The target was an endonuclease from Candidatus Roizmanbacteria, or possibly one domain of it: MHYFYILRCSGNSLYCGQTTSIGRRIKEHNEDPKKSARYTWGRRPVRLVYFEEYKTLSDVLKRELEVKSWTKKKKELLVESWKAGKK

The starting binder was a nanobody of 126 residues: QVQLQESGGGLVAAGGSLRLSCAASGNFRRIAITGWYRQAPGKERELVASIFYFGTTYYADSVKGRFTISRDNAKNTVYLAMASLKPEDTAVYYCAARLLERGPGGRTVPRPDAYWGQGTQVTVSS

In silico complex, binder last:
């Protein structure tokens, strides 16, 4: 499985990525300076706020590119619609 | 169809502990995220803690260090361990969950609607 994901960073910004293992990747972002992203390393701690599953790398990459092109407001709407207990 | 059943509420003295349970039953593929909310009289419902299927957690600042959320995947149950309880924690506690469903293009996405339990009362006496 391939996962598209969104992280909440410490400055309240959002980071989008893709991975085959969400648990490993979140740990890498927070704890491993070599495997983290530059953006998230400087904005730790980061936490998962949204994810989707895909069967293929091609489809998850398309989704990642799509969401990365969105405004922060549009990304925030997606994240808010996802929260447990919202609406 | 999913049903969420909370249990474990009750009356406890300040400084005490309780563990709430949220058991999920019904026909579903996977729960993506479970959250605990609380509502005190005269106040808005607030998110207290949440846990993703993968184990990543979130806590409101007001409960950090005192509350612990956990998940037992085999039982489809999420727990909220509450320690060092204060009178301010008095509220009805609700669990809520969002399910994943199979979407177009072979992807799995969150359902638009959350499912709610009926709530369980927690009362902390001073």
């Amino acid at each position: 499985m391939h996962y598209f994901y969104i992280l909440r960073c410490s400055g309240n910004s959002l980071y989008c990525g893709q991975t085959t293992s969400i648990g490993r990747r979140i740990k890498e972002h927070n704890e491993d300076p070599k495997k983290s992203a530059r953006y998230t390393w400087g904005r730790r701690p980061v936490r998962l706020v949204y994810f989707e599953e895909y069967k293929t790398l091609s489809d998850v990459l398309k989704r990642e590119l799509e969401v990365k092109s969105w405004t922060k407001k549009k990304k925030e709407l997606l994240v808010e619609s996802w929260k447990a207990g919202k609406k | 169809q999913v049903q969420l059943q909370e249990s474990g509420g009750g009356l406890v003295a300040a400084g005490g502990s309780l563990r709430l349970s949220c058991a999920a039953s019904g026909n579903f593929r996977r729960i993506a995220i479970t959250g605990w909310y609380r509502q005190a009289p005269g106040k808005e419902r607030e998110l207290v803690a949440s846990i993703f299927y993968f184990g990543t957690t979130y806590y409101a600042d007001s409960v950090k260090g005192r509350f612990t959320i956990s998940r037992d995947n085999a039982k489809n149950t999420v727990y909220l361990a509450m320690a060092s309880l204060k009178p301010e924690d008095t509220a009805v506690y609700y669990c809520a969950a969002r399910l994943l469903e199979r979407g177009p293009g072979g992807r799995t996405v969150p359902r638009p609607d959350a499912y709610w339990g009926q709530g369980t009362q927690v009362t902390v006496s001073s």

Residues are numbered sequentially along each chain, not by an antibody convention. All structures and outcomes here were computed, and none was checked by experiment.

The site centred on target strands bearing Tyr3, Leu48, Phe51 and Glu53, flanked by helices bearing Ile22 and Trp82. The binder's CDR1 and CDR2 loops covered much of this largely hydrophobic surface, while CDR3 formed a backbone hydrogen bond with target Glu53. Each step altered the running best, initially the starting binder.

## Step 1: Positions 34 and 54

Once the binder had isoleucine in place of Thr34 and tyrosine in place of Phe54, predicted affinity was lower, and both swaps were dropped. Binder Thr34 had made no steady contact, whereas Phe54 had rested against target Tyr3, Ile22 and Phe51. An added hydroxyl may have suited that greasy patch poorly, but the variant could not be placed reliably, and neither swap was isolated.

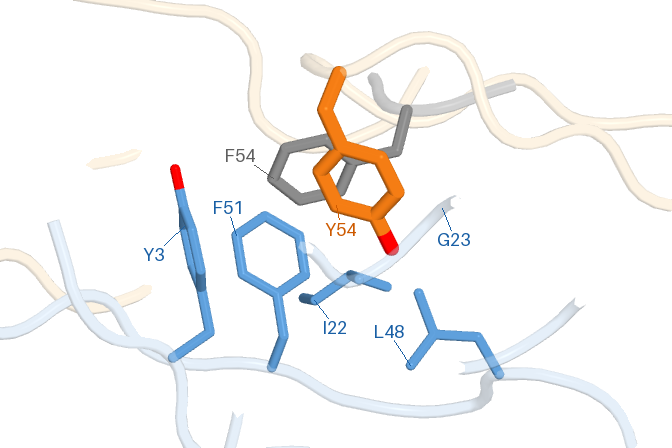
Tyrosine (orange) in place of binder Phe54 (gray), with target residues including Tyr3, Ile22 and Phe51 (blue). Dashes in these pictures mark polar contacts in a single prediction; the text goes by what most predictions agree on, which may be fewer bonds.

## Step 2: Positions 54 and 110

Carrying leucine in place of Phe54 and phenylalanine in place of Pro110, the binder was predicted to be weaker and was set aside. Binder Pro110 had touched target Tyr50 and Trp82, and its ring may also have braced CDR3. No dependable arrangement emerged to show what either replacement did.

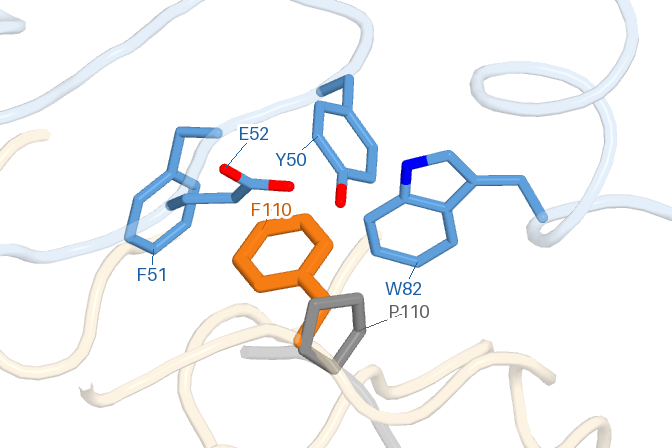
Phenylalanine in place of binder Pro110, with target Tyr50, Phe51 and Trp82.

## Step 3: Position 98

Asparagine in place of Arg98 was expected to come out level with the running best and was not kept. The arginine, in binder CDR3, had hydrogen bonded to the backbone of target Ser81, Trp82 and Lys83. Asparagine retained only the bond and packing with Trp82, suggesting that the longer reach added little.

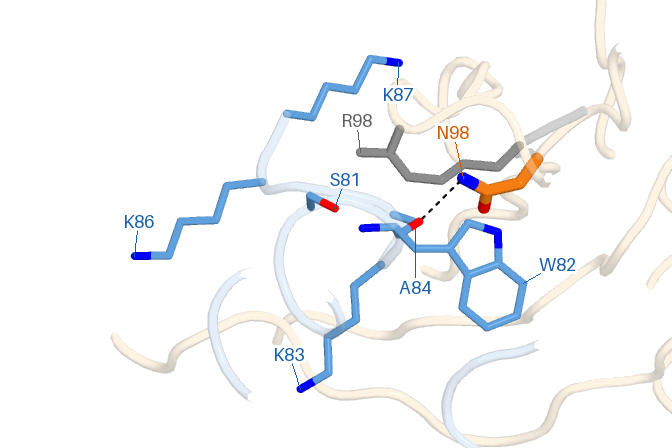
Asparagine in place of binder Arg98, with target Ser81, Trp82 and Lys83.

## Step 4: Position 108

Relative to the running best, serine in place of Thr108 was predicted to bind better, and it was carried forward. Both CDR3 residues lay against target Glu53 and shared a backbone hydrogen bond with it. Elsewhere, binder Phe54 reached target Leu48, while binder Tyr37 lost its bond to the backbone of target Ala84. These changes did not clearly explain why removing a methyl group helped.

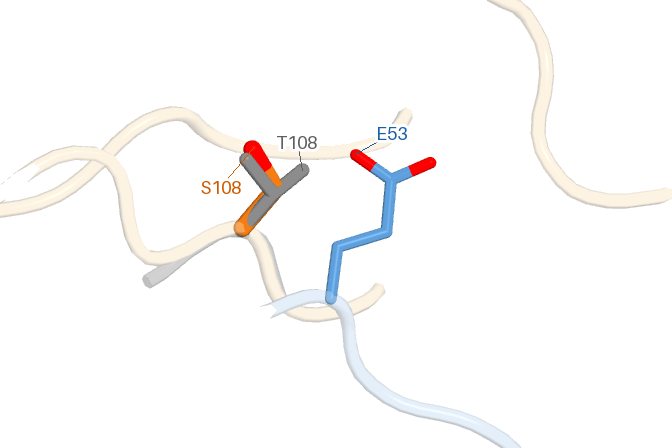
Serine in place of binder Thr108, with target Glu53.

## Step 5: Position 98

Grafting asparagine in place of Arg98 onto the new running best left its modelled grip unchanged, so arginine stayed. In this background, both side chains touched target Trp82 and hydrogen bonded to its backbone. A neutral amide apparently served as well as a positive charge.

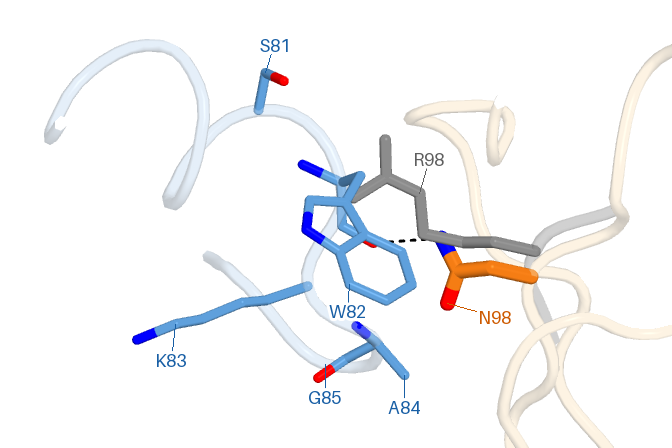
Asparagine in place of binder Arg98, with target Ser81 through Gly85.

## Step 6: Positions 108 and 110

With tyrosine in place of Ser108 and leucine in place of Pro110, computed affinity was far lower, and the pair was discarded. Binder Ser108 had paired with target Glu53, and binder Pro110 had met target Tyr50 and Trp82. Bulkier residues may have disrupted this close approach of CDR3, but the new complex was too uncertain to interpret.

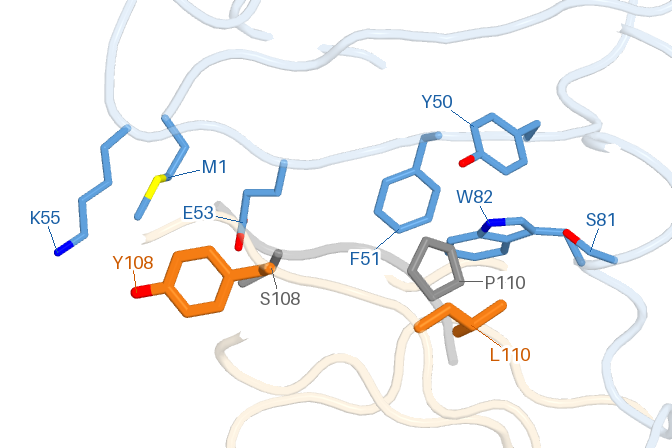
Tyrosine in place of binder Ser108 and leucine in place of Pro110, with target Tyr50, Glu53 and Trp82.

## Step 7: Position 56

Carrying valine in place of Thr56, the binder was predicted to be stronger and became the running best. The CDR2 threonine had only grazed target Ile26 and Leu48, whereas valine settled against target Ile22 and Ile26. Valine has nearly the same shape but bears a methyl where threonine has a hydroxyl, which probably suited these nonpolar helix residues.

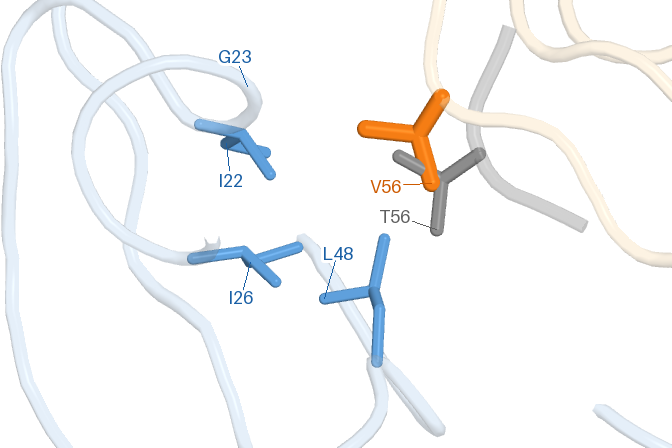
Valine in place of binder Thr56, with target Ile22, Ile26 and Leu48.

## Step 8: Position 54

Leucine in place of Phe54, now alone, was expected to fall behind the running best and was rejected. The phenylalanine had contacted target Ile22, Leu48 and Phe51; leucine exchanged Leu48 for target Tyr3. The binder also shifted, losing the salt bridge from its Arg30 to target Glu53. Hydrophobicity alone seemed insufficient without the broad, flat ring.

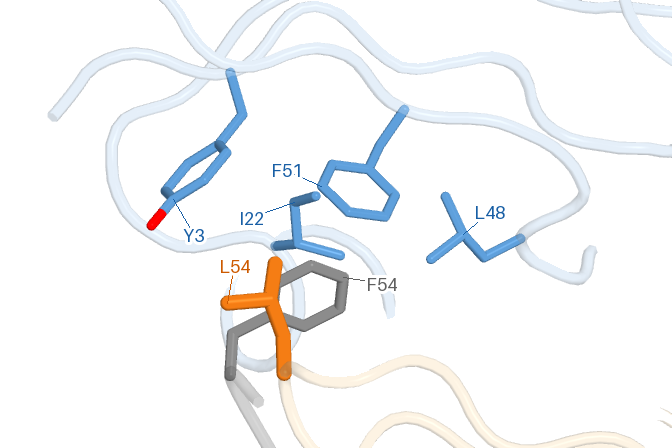
Leucine in place of binder Phe54, with target Tyr3, Ile22, Leu48 and Phe51.

## Step 9: Position 54

Relative to the running best, histidine in place of Phe54 was predicted to bind far worse, so phenylalanine remained. Histidine touched only target Tyr3, abandoning Ile22, Leu48 and Phe51. Together with the leucine result, this suggested that the patch favored a side chain both aromatic and nonpolar.

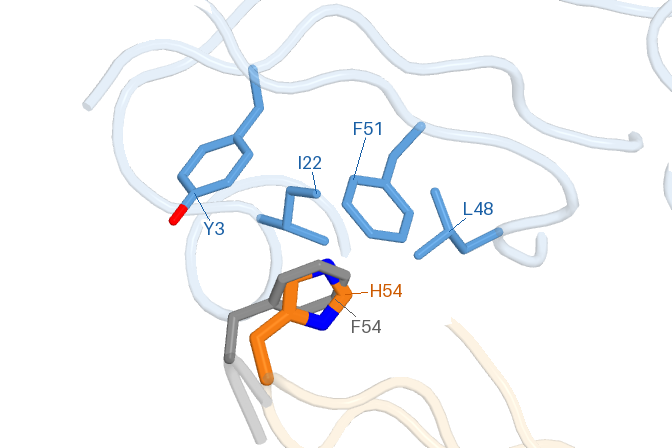
Histidine in place of binder Phe54, with target Tyr3, Ile22, Leu48 and Phe51.

## Step 10: Positions 98 and 103

Grafting in asparagine in place of Arg98 and leucine in place of Gly103 improved the modelled grip, and both were kept. Binder position 98 traded a backbone hydrogen bond with target Trp82 for packing against it, while position 103 had no steady contact before or after. Binder Tyr53 gained a hydrogen bond to target Tyr3. Because asparagine had been neutral earlier, leucine may have helped by restricting CDR3 flexibility, but it was never tried alone.

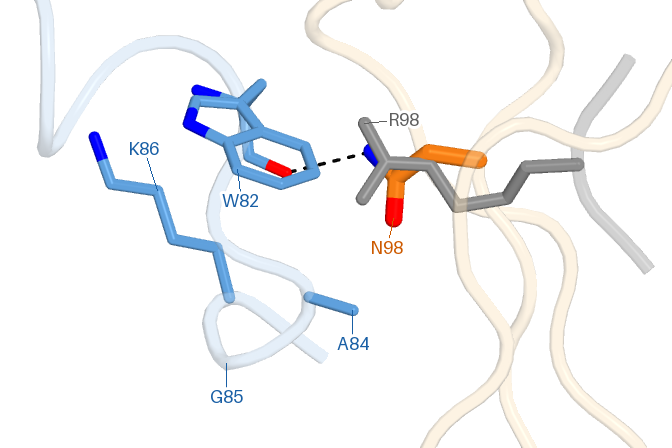
Asparagine in place of binder Arg98, with target Trp82, Ala84 and Gly85.

## Step 11: Position 108

Once aspartate stood in place of Ser108, predicted affinity was lower, and serine was retained. The backbone bond to target Glu53 survived, but two negative side chains now lay close together and probably repelled each other. Binder Tyr53 also lost its bond to target Tyr3.

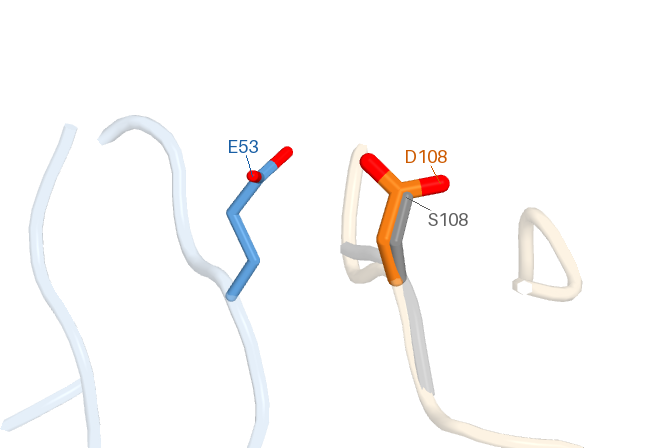
Aspartate in place of binder Ser108, with target Glu53.

## Step 12: Positions 52 and 53

Carrying proline in place of Phe52 and leucine in place of Tyr53, the binder was computed to be much weaker and was discarded. Binder Phe52 had covered target Leu48, Phe51 and Trp82, while binder Tyr53 had hydrogen bonded to target Tyr3 and Glu53. The variant found no convincing placement. Losing either ring, or constraining the CDR2 backbone with proline, could have been responsible.

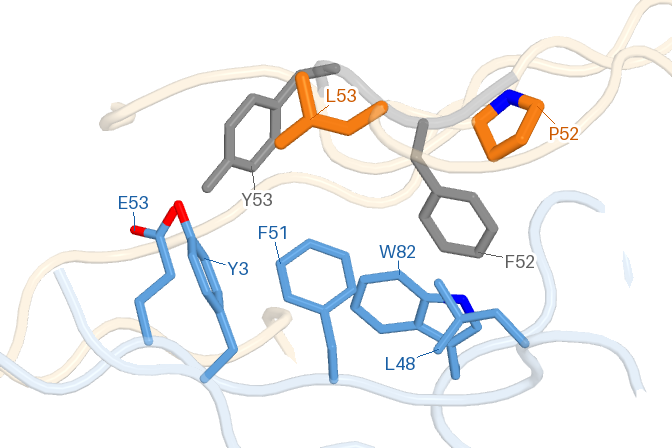
Proline in place of binder Phe52 and leucine in place of Tyr53, with target Tyr3, Phe51, Glu53 and Trp82.

## Step 13: Position 58

Proline in place of Tyr58 was expected to come out ahead of the running best and was adopted. Both residues leaned on target Arg47, so the local contact explained little. Elsewhere, binder framework residue Leu47 gained target Trp82 and Lys83, and binder Ile33 gained target Phe51, while binder Phe52 and Pro110 left Trp82. Proline may therefore have acted by adjusting how the binder sat.

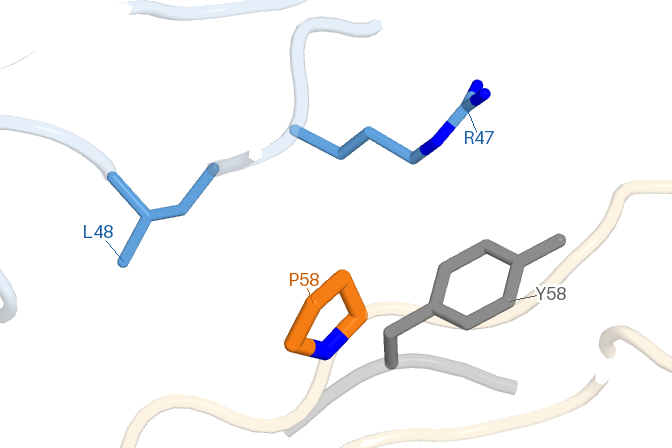
Proline in place of binder Tyr58, with target Arg47 and Leu48.

## Step 14: Positions 33 and 100

Relative to the running best, valine in place of Ile33 with tryptophan in place of Leu100 was predicted to bind far worse; neither was kept. The shorter CDR1 side chain retained target Trp82 but lost Phe51. In CDR3, tryptophan kept leucine's contact with target Phe51 and added Glu53, yet binder Tyr53 and Leu47 lost packing. Either a gap at 33 or crowding at 100 was plausible.

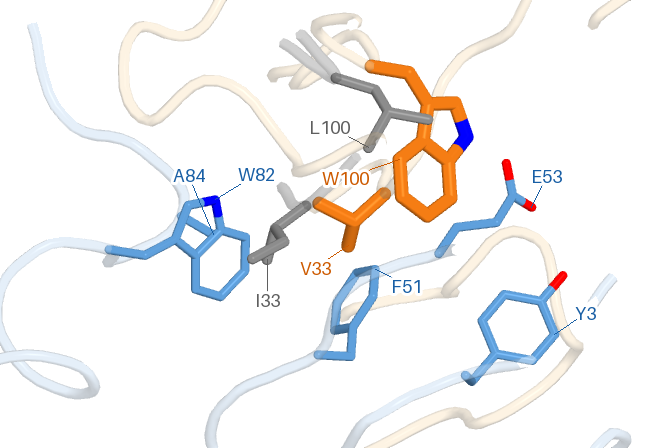
Valine in place of binder Ile33 and tryptophan in place of Leu100, with target Phe51, Glu53 and Trp82.

## Step 15: Position 53

Grafting in valine in place of Tyr53 greatly loosened the modelled grip, so tyrosine stayed. Valine still touched target Phe51, but lost the hydrogen bonds to target Tyr3 and Glu53 and the packing against Glu53. This position apparently needed tyrosine's reach and polar tip.

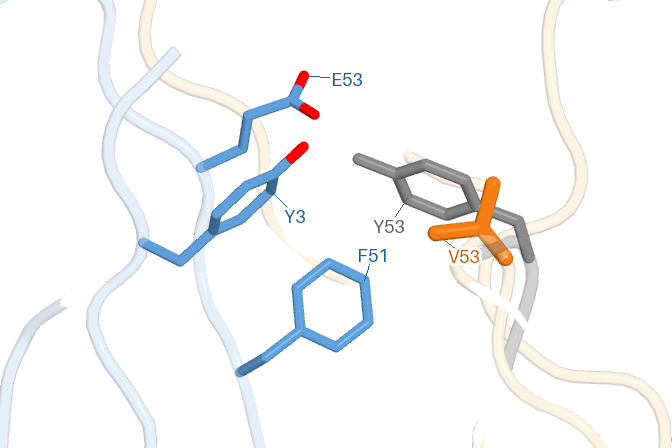
Valine in place of binder Tyr53, with target Tyr3, Phe51 and Glu53.

## Step 16: Positions 50 and 114

With leucine in place of Ser50 and aspartate in place of Ala114, expected affinity was far lower, and both were dropped. Binder Ser50 had brushed target Trp82, whereas leucine found no steady partner. Binder Ala114 had skimmed target Gly85 and Lys86, and aspartate lay against that lysine without a salt bridge. Binder Leu47 lost target Trp82 and Lys83, hinting that the pair disturbed the surrounding fit.

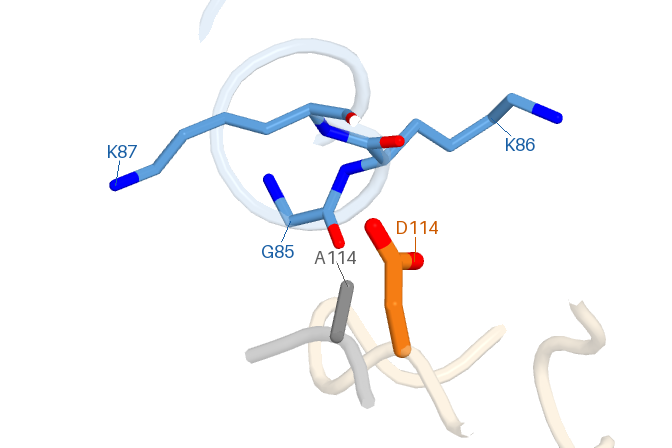
Aspartate in place of binder Ala114, with target Gly85, Lys86 and Lys87.

## Step 17: Position 108

Carrying histidine in place of Ser108, the binder was predicted to be far weaker and was rejected. Histidine kept the backbone bond to target Glu53 and added a hydrogen bond to its side chain. However, binder Ala32 lost target Phe51, and binder Leu47 lost target Trp82 and Lys83. Accommodating the ring may have cost more than the new bond repaid.

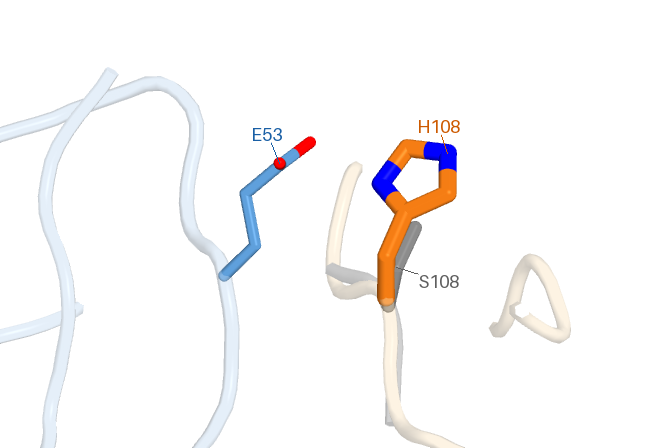
Histidine in place of binder Ser108, with target Glu53.

## What the predictions favored

The overall best design came from step 13: QVQLQESGGGLVAAGGSLRLSCAASGNFRRIAITGWYRQAPGKERELVASIFYFGVTPYADSVKGRFTISRDNAKNTVYLAMASLKPEDTAVYYCAANLLERLPGGRSVPRPDAYWGQGTQVTVSS

It carried Val56, Pro58, Asn98, Leu103 and Ser108, and was predicted to bind far better than the start, with a confidently modelled interface.

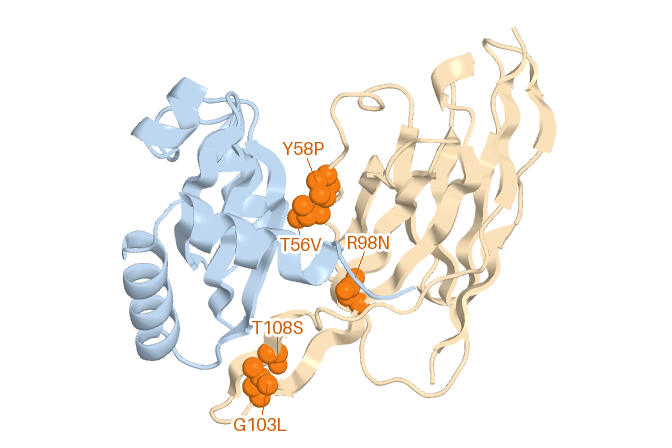
The final complex, with the target pale blue, the binder pale orange and the side chains that differ from the start as orange spheres.

The predictions favored a CDR2 matched to the hydrophobic patch of target Ile22, Ile26, Leu48 and Phe51. That meant phenylalanine at binder position 54, a small nonpolar valine at 56, and tyrosine at 53 to reach target Tyr3 and Glu53. Proline at 58 helped, perhaps indirectly. In CDR3, they favored a small, neutral serine at 108 beside target Glu53, and Asn98 together with Leu103.

They disfavored smaller or polar replacements at binder position 54, a short nonpolar residue at 53, and bulk or negative charge at 108. Binder Ile33, Phe52, Leu100 and Pro110 all packed around target Phe51 and seemed worth preserving, although each was changed only alongside another residue.